We started from an antibody Fv that sat against a DUF6968 domain-containing protein from Myxococcia, using all three heavy-chain CDR loops and two light-chain loops.

The target sequence: MKGAIASVEIFVAEAGTTEGQRRRLTLTVTAPDRADDGGGWMCRVALADLHRPTAVTGLDSVSALGAAIAQARAWLDALDAQGATLFRDRKGESRFQLE

The starting design: VH: QVQLPESGPRLVKPSETLSLTCSVSGESINGIFIWWTWIRQHPGKGLEWIGNIDYAGDTYYSPSLKTRLTISIDTSKNQFYLRLNSATAADTAVYYCARVHIGKTEDGDIYWTMDVWGQGTTVTVSS VL: DIVMTQSPLSLPVTPGEPASISCRSSQSLVNGYGLTKLDWYLQKPGQSPQLLIYLVSNRFSGVPDRFSGSGSGTYFTLKISRVEAEDVGVYYCMQNLGETDTFGQGTKVEIK

Modelled complex:
């Protein structure tokens, strides 16, 4: 994603499968920017290519960034709720948690 | 053998809401590497992507339809839905639902394909 | 949106002969991992579309080996080495790199 200020690769193992390589996802967040309507701030967050870039909003740039991180956490929590396991590495030697 | 029958009214009056249901059979709609998608095809024309909804409930819409469009999911009924407000004659089309399968390469990189399609349902918007 | 342009829009063919369809995108379809997000679909007469080729050149399960895809960046080709009667229909390229998906206009393949 163009304009990313933060990114991390996350490797996902589905529940009930050990075959094949883990799926690689990339979480990215862009710098907050003024919303087009002038009514606040927006920040884009993606979990490529499972979640396309998604704009979230806030009253100021810090709030928009916080909303982007909250969106990322919600996506990762949904994977966990369905039994997926998240890793920092392709071989699955180190667990990943956001925060 | 996943199947995706579409259902809903075949005739919609102008200004009313076009509402369709896709009933998913043969698997859970709640899969983590699956997107649920609507596509339409105007008479004599090509395919047009409408939008999709993913496992987390996030929606992605065609810009031309975004202001009138809602895609939603009901996991207890194993169904997802299309609502298109303020219908006009230009919305007359065959509407398909489709499953996007999110696969992985040998290196673990993901990709997605529309690998299962419904049979399509014709909606006419007319007085 | 990424615009997809197919050529030709109509392709009459003789059975047993090769066919070639091109697809051009308004921008590169290569993602940050080097994958090229271009797929091909076929809609046979009276049927729903079906997947043929994904990621430029990978045949979907059950697709005969007479179908092949190639290309890179912004220009892509679907080839049928020897057209059969069952291959008639409308072929669509589709990109799924952008925030939205877009199809080409379609190429109608028919027996002349």
């Amino acid at each position: 994603m163009k304009g990313a200020i933060a990114s991390v690769e996350i490797f996902v193992a589905e529940a009930g499968t050990t075959e094949g390589q883990r799926r690689r996802l990339t979480l990215t967040v862009t710098a907050p920017d003024r919303a087009d309507d002038g009514g606040g701030w927006m920040c884009r967050v993606a979990l490529a290519d499972l979640h396309r870039p998604t704009a979230v909003t806030g009253l100021d740039s810090v709030s928009a960034l916080g909303a982007a991180i909250a969106q990322a956490r919600a996506w990762l929590d949904a994977l966990d709720a369905q039994g997926a396991t998240l890793f920092r590495d392709r071989k699955g030697e180190s667990r990943f948690q956001l925060e | 053998q996943v199947q995706l029958p579409e259902s809903g009214p075949r005739l919609v009056k102008p200004s009313e809401t076009l509402s369709l249901t896709c009933s998913v059979s043969g698997e859970s709609i709640n899969g983590i590497f699956i997107w649920w998608t609507w596509i339409r095809q105007h008479p004599g024309k090509g395919l047009e992507w409408i939008g999709n909804i993913d496992y987390a409930g996030d929606t992605y819409y065609s810009p031309s339809l975004k202001t009138r469009l809602t895609i939603s999911i009901d996991t207890s009924k194993n169904q997802f839905y299309l609502r298109l407000n303020s219908a006009t004659a230009a919305d007359t089309a065959v509407y398909y639902c489709a499953r996007v399968h999110i696969g992985k390469t040998e290196d673990g990189d993901i990709y997605w394909t529309m690998d299962v399609w419904g049979q399509g349902t014709t909606v006419t918007v007319s007085s | 949106d990424i615009v997809m342009t197919q050529s030709p829009l109509s392709l009459p063919v003789t059975p047993g002969e090769p066919a070639s369809i091109s697809c051009r995108s308004s921008q590169s379809l290569v993602n940050g991992y080097g994958l090229t997000k271009l797929d091909w679909y076929l809609q046979k007469p009276g049927q729903s579309p079906q997947l043929l080729i994904y990621l430029v050149s990978n045949r979907f399960s059950g697709v005969p080996d007479r179908f092949s895809g190639s290309g890179s960046g912004t220009y892509f080709t679907l080839k049928i080495s020897r057209v059969e009667a069952e291959d008639v229909g409308v072929y669509y390229c589709m990109q799924n790199l952008g925030e939205t998906d877009t199809f080409g206009q379609g190429t109608k393949v028919e027996i002349k």

Every structure and binding effect here was a model prediction, and experiments might show something different. Numbering runs sequentially along each chain, and residues without a heavy-chain or light-chain label are the target's.

Heavy-chain Tyr55 nestled against Leu50, His51, Ala78 and Leu79, while CDR-H3 ran along the strand carrying Arg23 and Arg24. Salt bridges joined heavy-chain Asp109 to Arg24, light-chain Lys37 to Asp49, and light-chain Asp101 to Arg52. A script chose the edits, applying them to the current lead, the best design so far.

## Design 1

In the heavy-chain Asp54Glu and Tyr55His variant, the binder's predicted hold on the target was about unchanged, so the start remained the current lead. In CDR-H2, glutamate kept the hydrogen bond to His51, while histidine gave up the tyrosine's contacts and only grazed Gln82. A new hydrogen bond from heavy-chain Asn52 to Arg52 may have compensated.

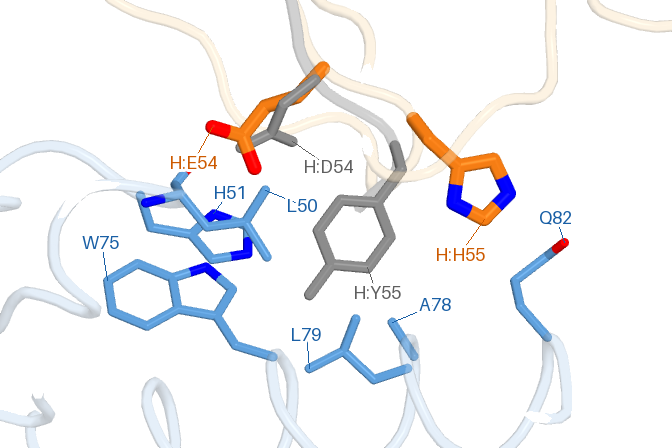
Heavy-chain Asp54Glu and Tyr55His near His51, Trp75 and Gln82, with old side chains gray, new ones orange and target residues blue. Only one of the repeated predictions is pictured each time, with dashes for its possible hydrogen bonds; the discussion ignores those that don't recur across predictions.

## Design 2

Had heavy-chain Asp109Gly and light-chain Lys37Phe been adopted, the target would have been held far more weakly, by prediction. The edits removed the CDR-H3 and CDR-L1 charges that paired with Arg24 and Asp49, and the binder could not be placed reliably. Either loss, or both, could have been responsible.

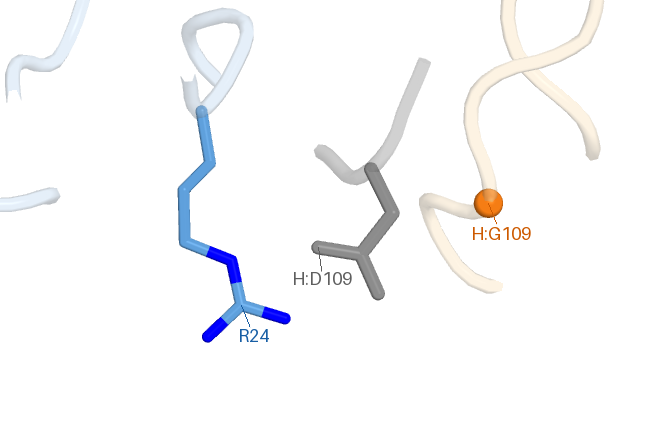
Heavy-chain Asp109Gly beside Arg24, laid onto the earlier design's pose.

## Design 3

So here was the deal with heavy-chain Asn52Phe: it was predicted to bind about the same, and was set aside. This CDR-H2 position went from brushing Arg52 to packing against it. Meanwhile, heavy-chain Trp35 lost its Arg52 packing and its hydrogen bond to the Leu50 backbone, suggesting an even trade.

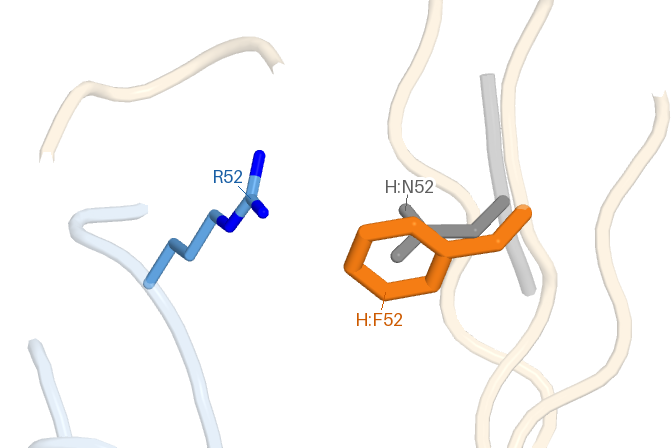
Heavy-chain Asn52Phe beside Arg52.

## Design 4

With heavy-chain Tyr55Pro, the modelled association seemed to deteriorate sharply. Besides its packing, the tyrosine had hydrogen-bonded to His51 and the Trp75 backbone; with proline, no dependable pose emerged. Histidine had been tolerated here alongside another edit, so losing the aromatic ring or constraining the backbone may have been the trouble.

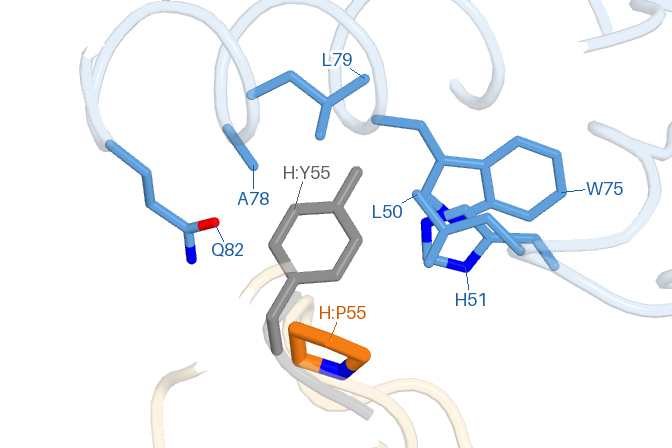
Heavy-chain Tyr55Pro near Leu50, His51, Trp75 and Leu79.

## Design 5

With heavy-chain Ile110Asn in place, the binder was predicted to outperform the current lead, and replaced it. This CDR-H3 isoleucine had rested against Arg23, Leu25, Asp49 and Leu50. Asparagine stayed against Arg23 and Asp49 and added hydrogen bonds to Arg23 and the Arg24 backbone, while heavy-chain Ile102 took up Leu50. A small amide, able to donate and accept hydrogen bonds, apparently suited these polar neighbors.

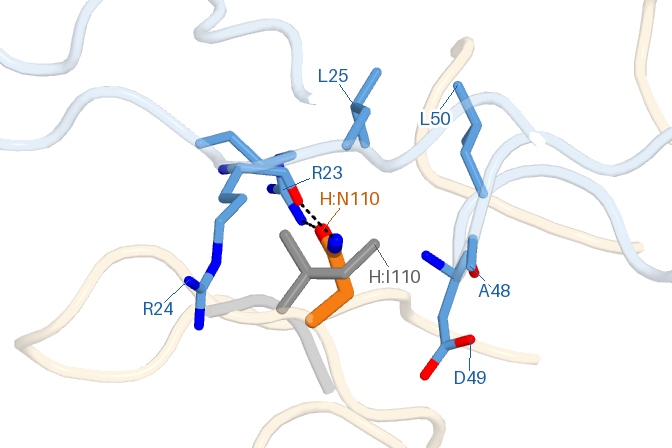
Heavy-chain Ile110Asn among Arg23, Arg24, Asp49 and Leu50.

## Design 6

Next came heavy-chain Phe33Asn with Tyr55Val; predicted binding was greatly diminished. In the current lead, the CDR-H1 phenylalanine lay against Glu14, Arg23 and Leu50, and the tyrosine against Ala78. The variant's placement was uncertain. Losing aromatic surface plausibly hurt, though neither edit was tested alone.

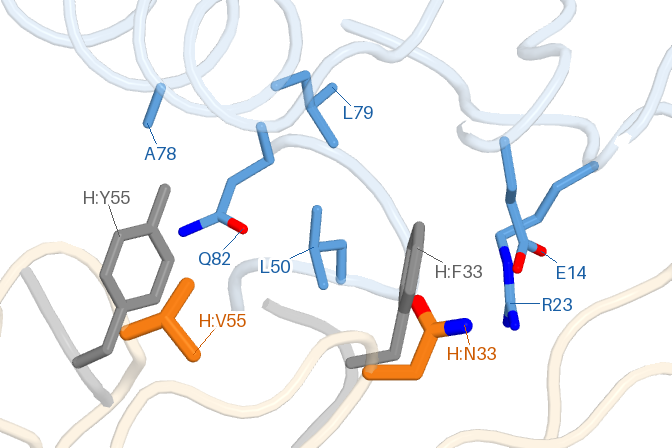
Heavy-chain Phe33Asn and Tyr55Val near Glu14, Arg23, Leu50 and Ala78, laid onto the earlier pose.

## Design 7

In the heavy-chain Asp107Gly variant, the computed hold on the target was weaker. This CDR-H3 aspartate had no consistent partner, whereas glycine made a backbone hydrogen bond to Arg90. Heavy-chain Asn110 lost its packing against Asp49, but the contacts did not clearly explain the result. Perhaps glycine loosened the loop.

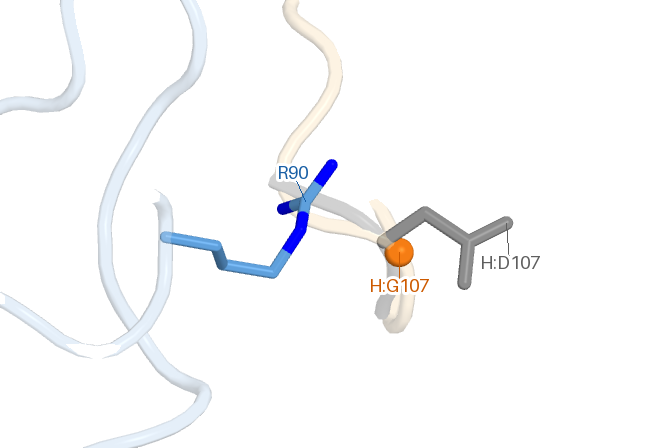
Heavy-chain Asp107Gly beside Arg90.

## Design 8

Had heavy-chain Asp58Asn been adopted, the target would have been held about equally tightly, the predictions said. The CDR-H2 amide kept the hydrogen bond to Trp75 and leaned on His51, while some packing elsewhere was lost. The negative charge therefore looked dispensable.

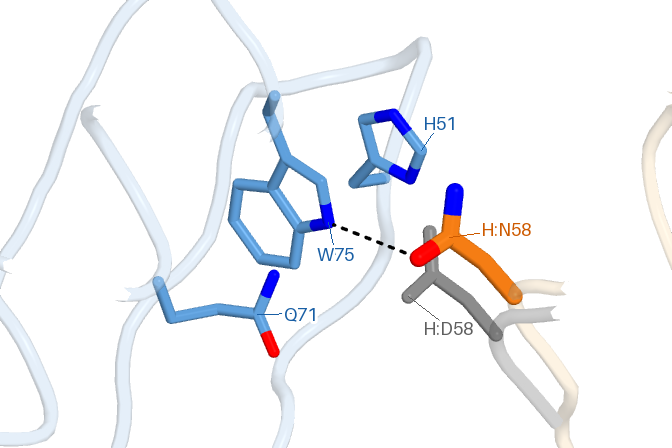
Heavy-chain Asp58Asn near His51, Gln71 and Trp75.

## Design 9

Here was the deal with light-chain Gly98His: expected binding was about the same, and the current lead stayed. Both residues merely skimmed Arg52 from CDR-L3. A new hydrogen bond from heavy-chain Lys104 to the Glu19 backbone brought no evident benefit.

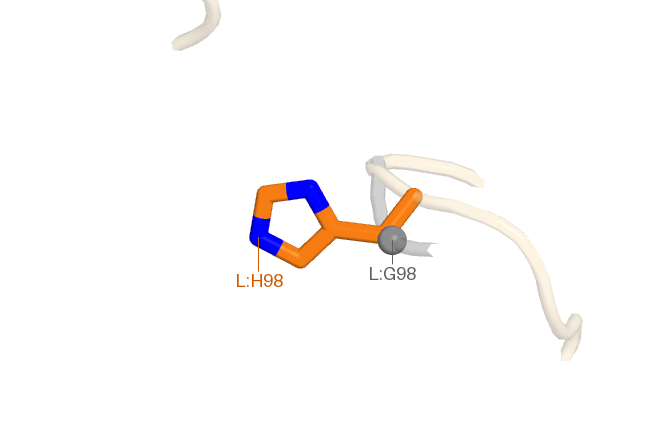
Light-chain Gly98His, with no target residue close enough to draw.

## Design 10

With heavy-chain Trp35Phe and Lys104Ala, the predicted association seemed to improve, and both were carried forward. The CDR-H1 tryptophan had touched Leu50, His51 and Arg52 and hydrogen-bonded to the Leu50 backbone; phenylalanine scarcely reached Arg52. In CDR-H3, alanine rested against Arg23 as lysine had. These contacts did not explain the gain, and neither edit could be credited alone.

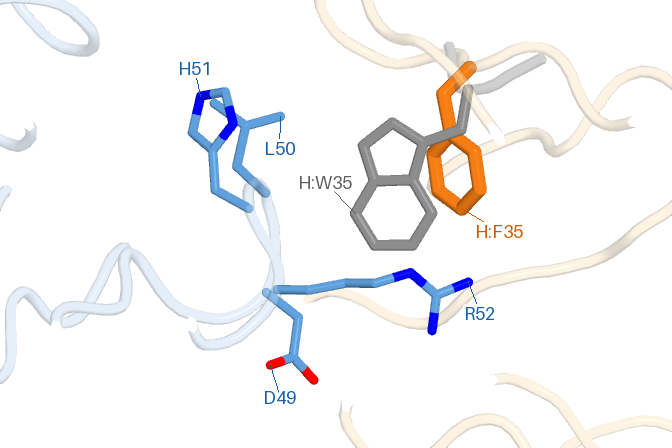
Heavy-chain Trp35Phe near Leu50, His51 and Arg52.

## Design 11

With heavy-chain Asn110His in place, the binder was predicted to underperform the current lead by a wide margin. Histidine lay against Arg23 without asparagine's hydrogen bonds to Arg23 and the Arg24 backbone. Heavy-chain Gly103 also lost its backbone bond to Arg23, and new bonds elsewhere did not compensate. The bulkier ring probably could not reproduce the amide's geometry.

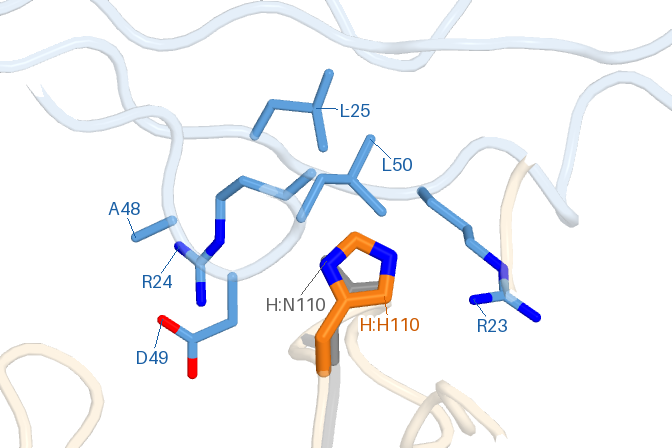
Heavy-chain Asn110His among Arg23, Arg24 and Asp49.

## Design 12

Then came light-chain Gly32Leu; predicted binding was enhanced, making this the current lead. The CDR-L1 glycine had made no lasting contact, while leucine reached Thr26 and Ala48. Its nonpolar side chain likely helped by covering available surface without costing other contacts.

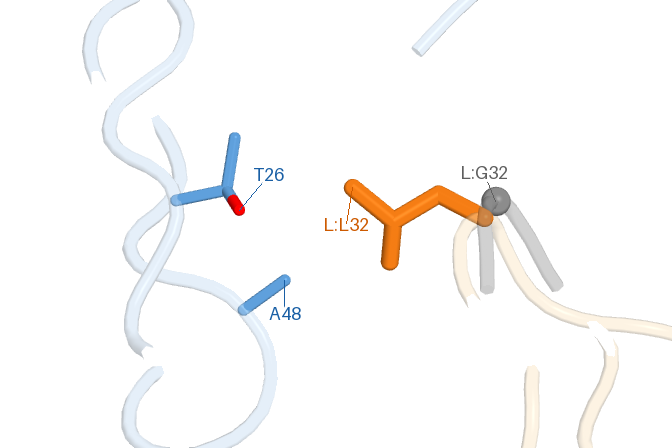
Light-chain Gly32Leu beside Thr26 and Ala48.

## Design 13

In the light-chain Tyr33Leu variant, the modelled hold was weaker. This CDR-L1 tyrosine had pressed against Arg24 and hydrogen-bonded to Thr26 and the backbones of Thr26 and Ala48. Leucine, with no polar group on its side chain, offered only packing against Thr26. Nearby contacts also rearranged, with heavy-chain Gly108 losing its backbone pairing with Arg24. Both ring and hydroxyl probably mattered.

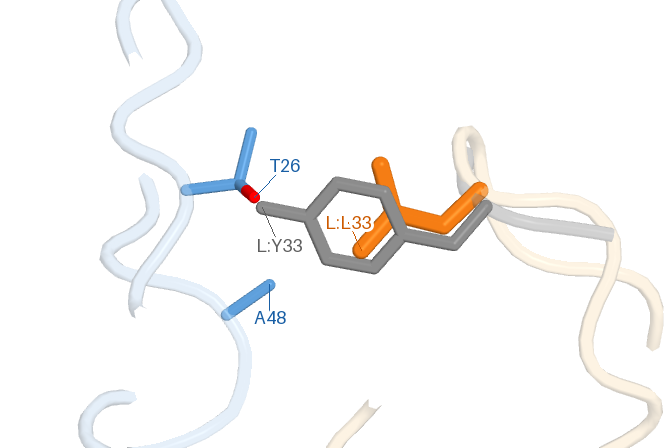
Light-chain Tyr33Leu near Thr26 and Ala48, with the old binder laid onto the new pose.

## Design 14

Had heavy-chain Tyr55Pro and light-chain Asn31Asp been adopted, the target would have been held more weakly, as computed. Proline kept none of the tyrosine's contacts. In CDR-L1, a hydrogen bond to Asp49 gave way to two neighboring negative charges, which presumably repelled. Proline alone had hurt an earlier lead, so the aspartate's share remained unclear.

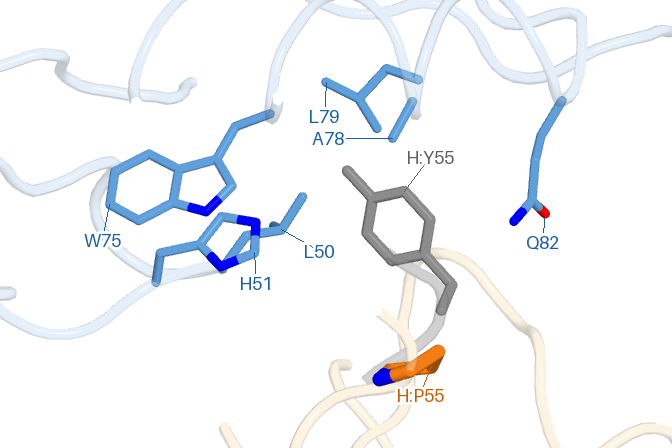
Heavy-chain Tyr55Pro near His51, Trp75, Ala78 and Leu79.

## Design 15

The deal with light-chain Gly98Leu was that predicted binding stayed about the same, so it was not kept. The hydrogen bond to Arg52 came from this residue's backbone and survived, suggesting that the side chain mattered little.

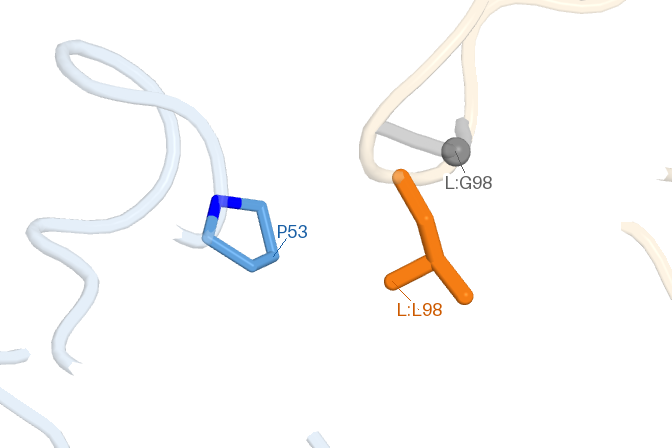
Light-chain Gly98Leu beside Pro53.

## Design 16

With light-chain Asp101Ala, the predicted association seemed to deteriorate severely. The CDR-L3 salt bridge to Arg52 dwindled to a glancing touch. Heavy-chain Asn52 and heavy-chain Tyr60 also lost their hydrogen bonds to Arg52 and Thr54, respectively, so the charge pair may have organized that whole patch.

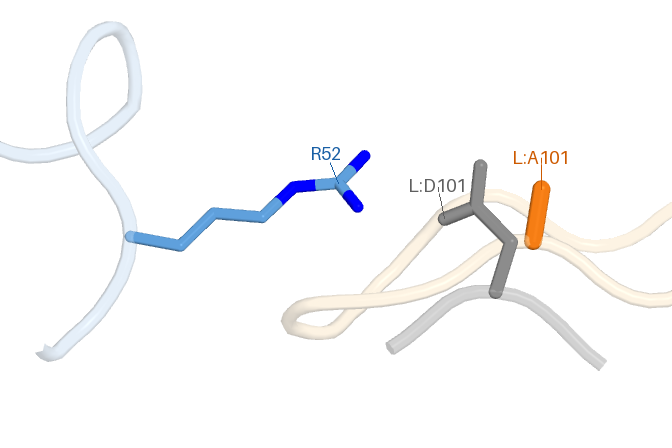
Light-chain Asp101Ala beside Arg52.

## The final design

Design 12 was the best overall, carrying heavy-chain Trp35Phe, Lys104Ala and Ile110Asn, plus light-chain Gly32Leu. It was predicted to bind far better than the start, with a confidently modelled interface.

Its sequence: VH: QVQLPESGPRLVKPSETLSLTCSVSGESINGIFIFWTWIRQHPGKGLEWIGNIDYAGDTYYSPSLKTRLTISIDTSKNQFYLRLNSATAADTAVYYCARVHIGATEDGDNYWTMDVWGQGTTVTVSS VL: DIVMTQSPLSLPVTPGEPASISCRSSQSLVNLYGLTKLDWYLQKPGQSPQLLIYLVSNRFSGVPDRFSGSGSGTYFTLKISRVEAEDVGVYYCMQNLGETDTFGQGTKVEIK

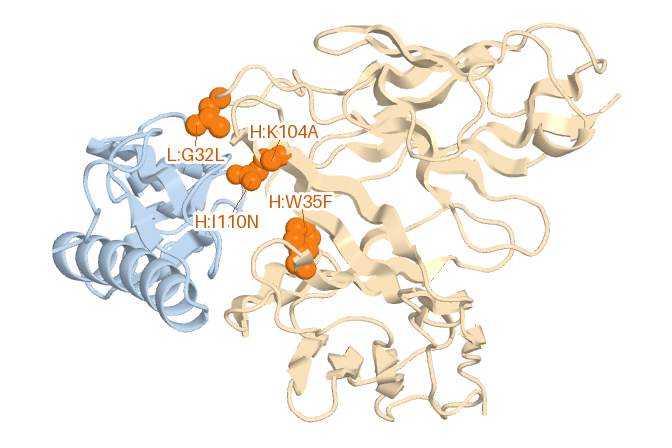
The final complex, with the target pale blue, the binder pale orange and side chains differing from the start as orange spheres.

So what did this target want? The predictions favored complementary charges, most clearly light-chain Asp101 facing Arg52. Heavy-chain Asp109 at Arg24 and light-chain Lys37 at Asp49 also looked worth keeping, though they were only changed together. Along the strand from Arg23 to Thr26, the predictions favored a small amide at heavy-chain 110, a nonpolar leucine at light-chain 32 and a hydrogen-bonding tyrosine at light-chain 33. Around Leu50, they leaned toward aromatic rings at heavy-chain 55 and, less certainly, heavy-chain 33. Heavy-chain Phe35 and heavy-chain Ala104 were favored as a pair, while heavy-chain 52 and 58 and light-chain 98 tolerated the edits tried.

The predictions argued against stripping salt bridges, replacing light-chain Tyr33 with leucine, and placing proline at heavy-chain 55, histidine at heavy-chain 110 or glycine at heavy-chain 107. More tentatively, they discouraged a negative charge beside Asp49.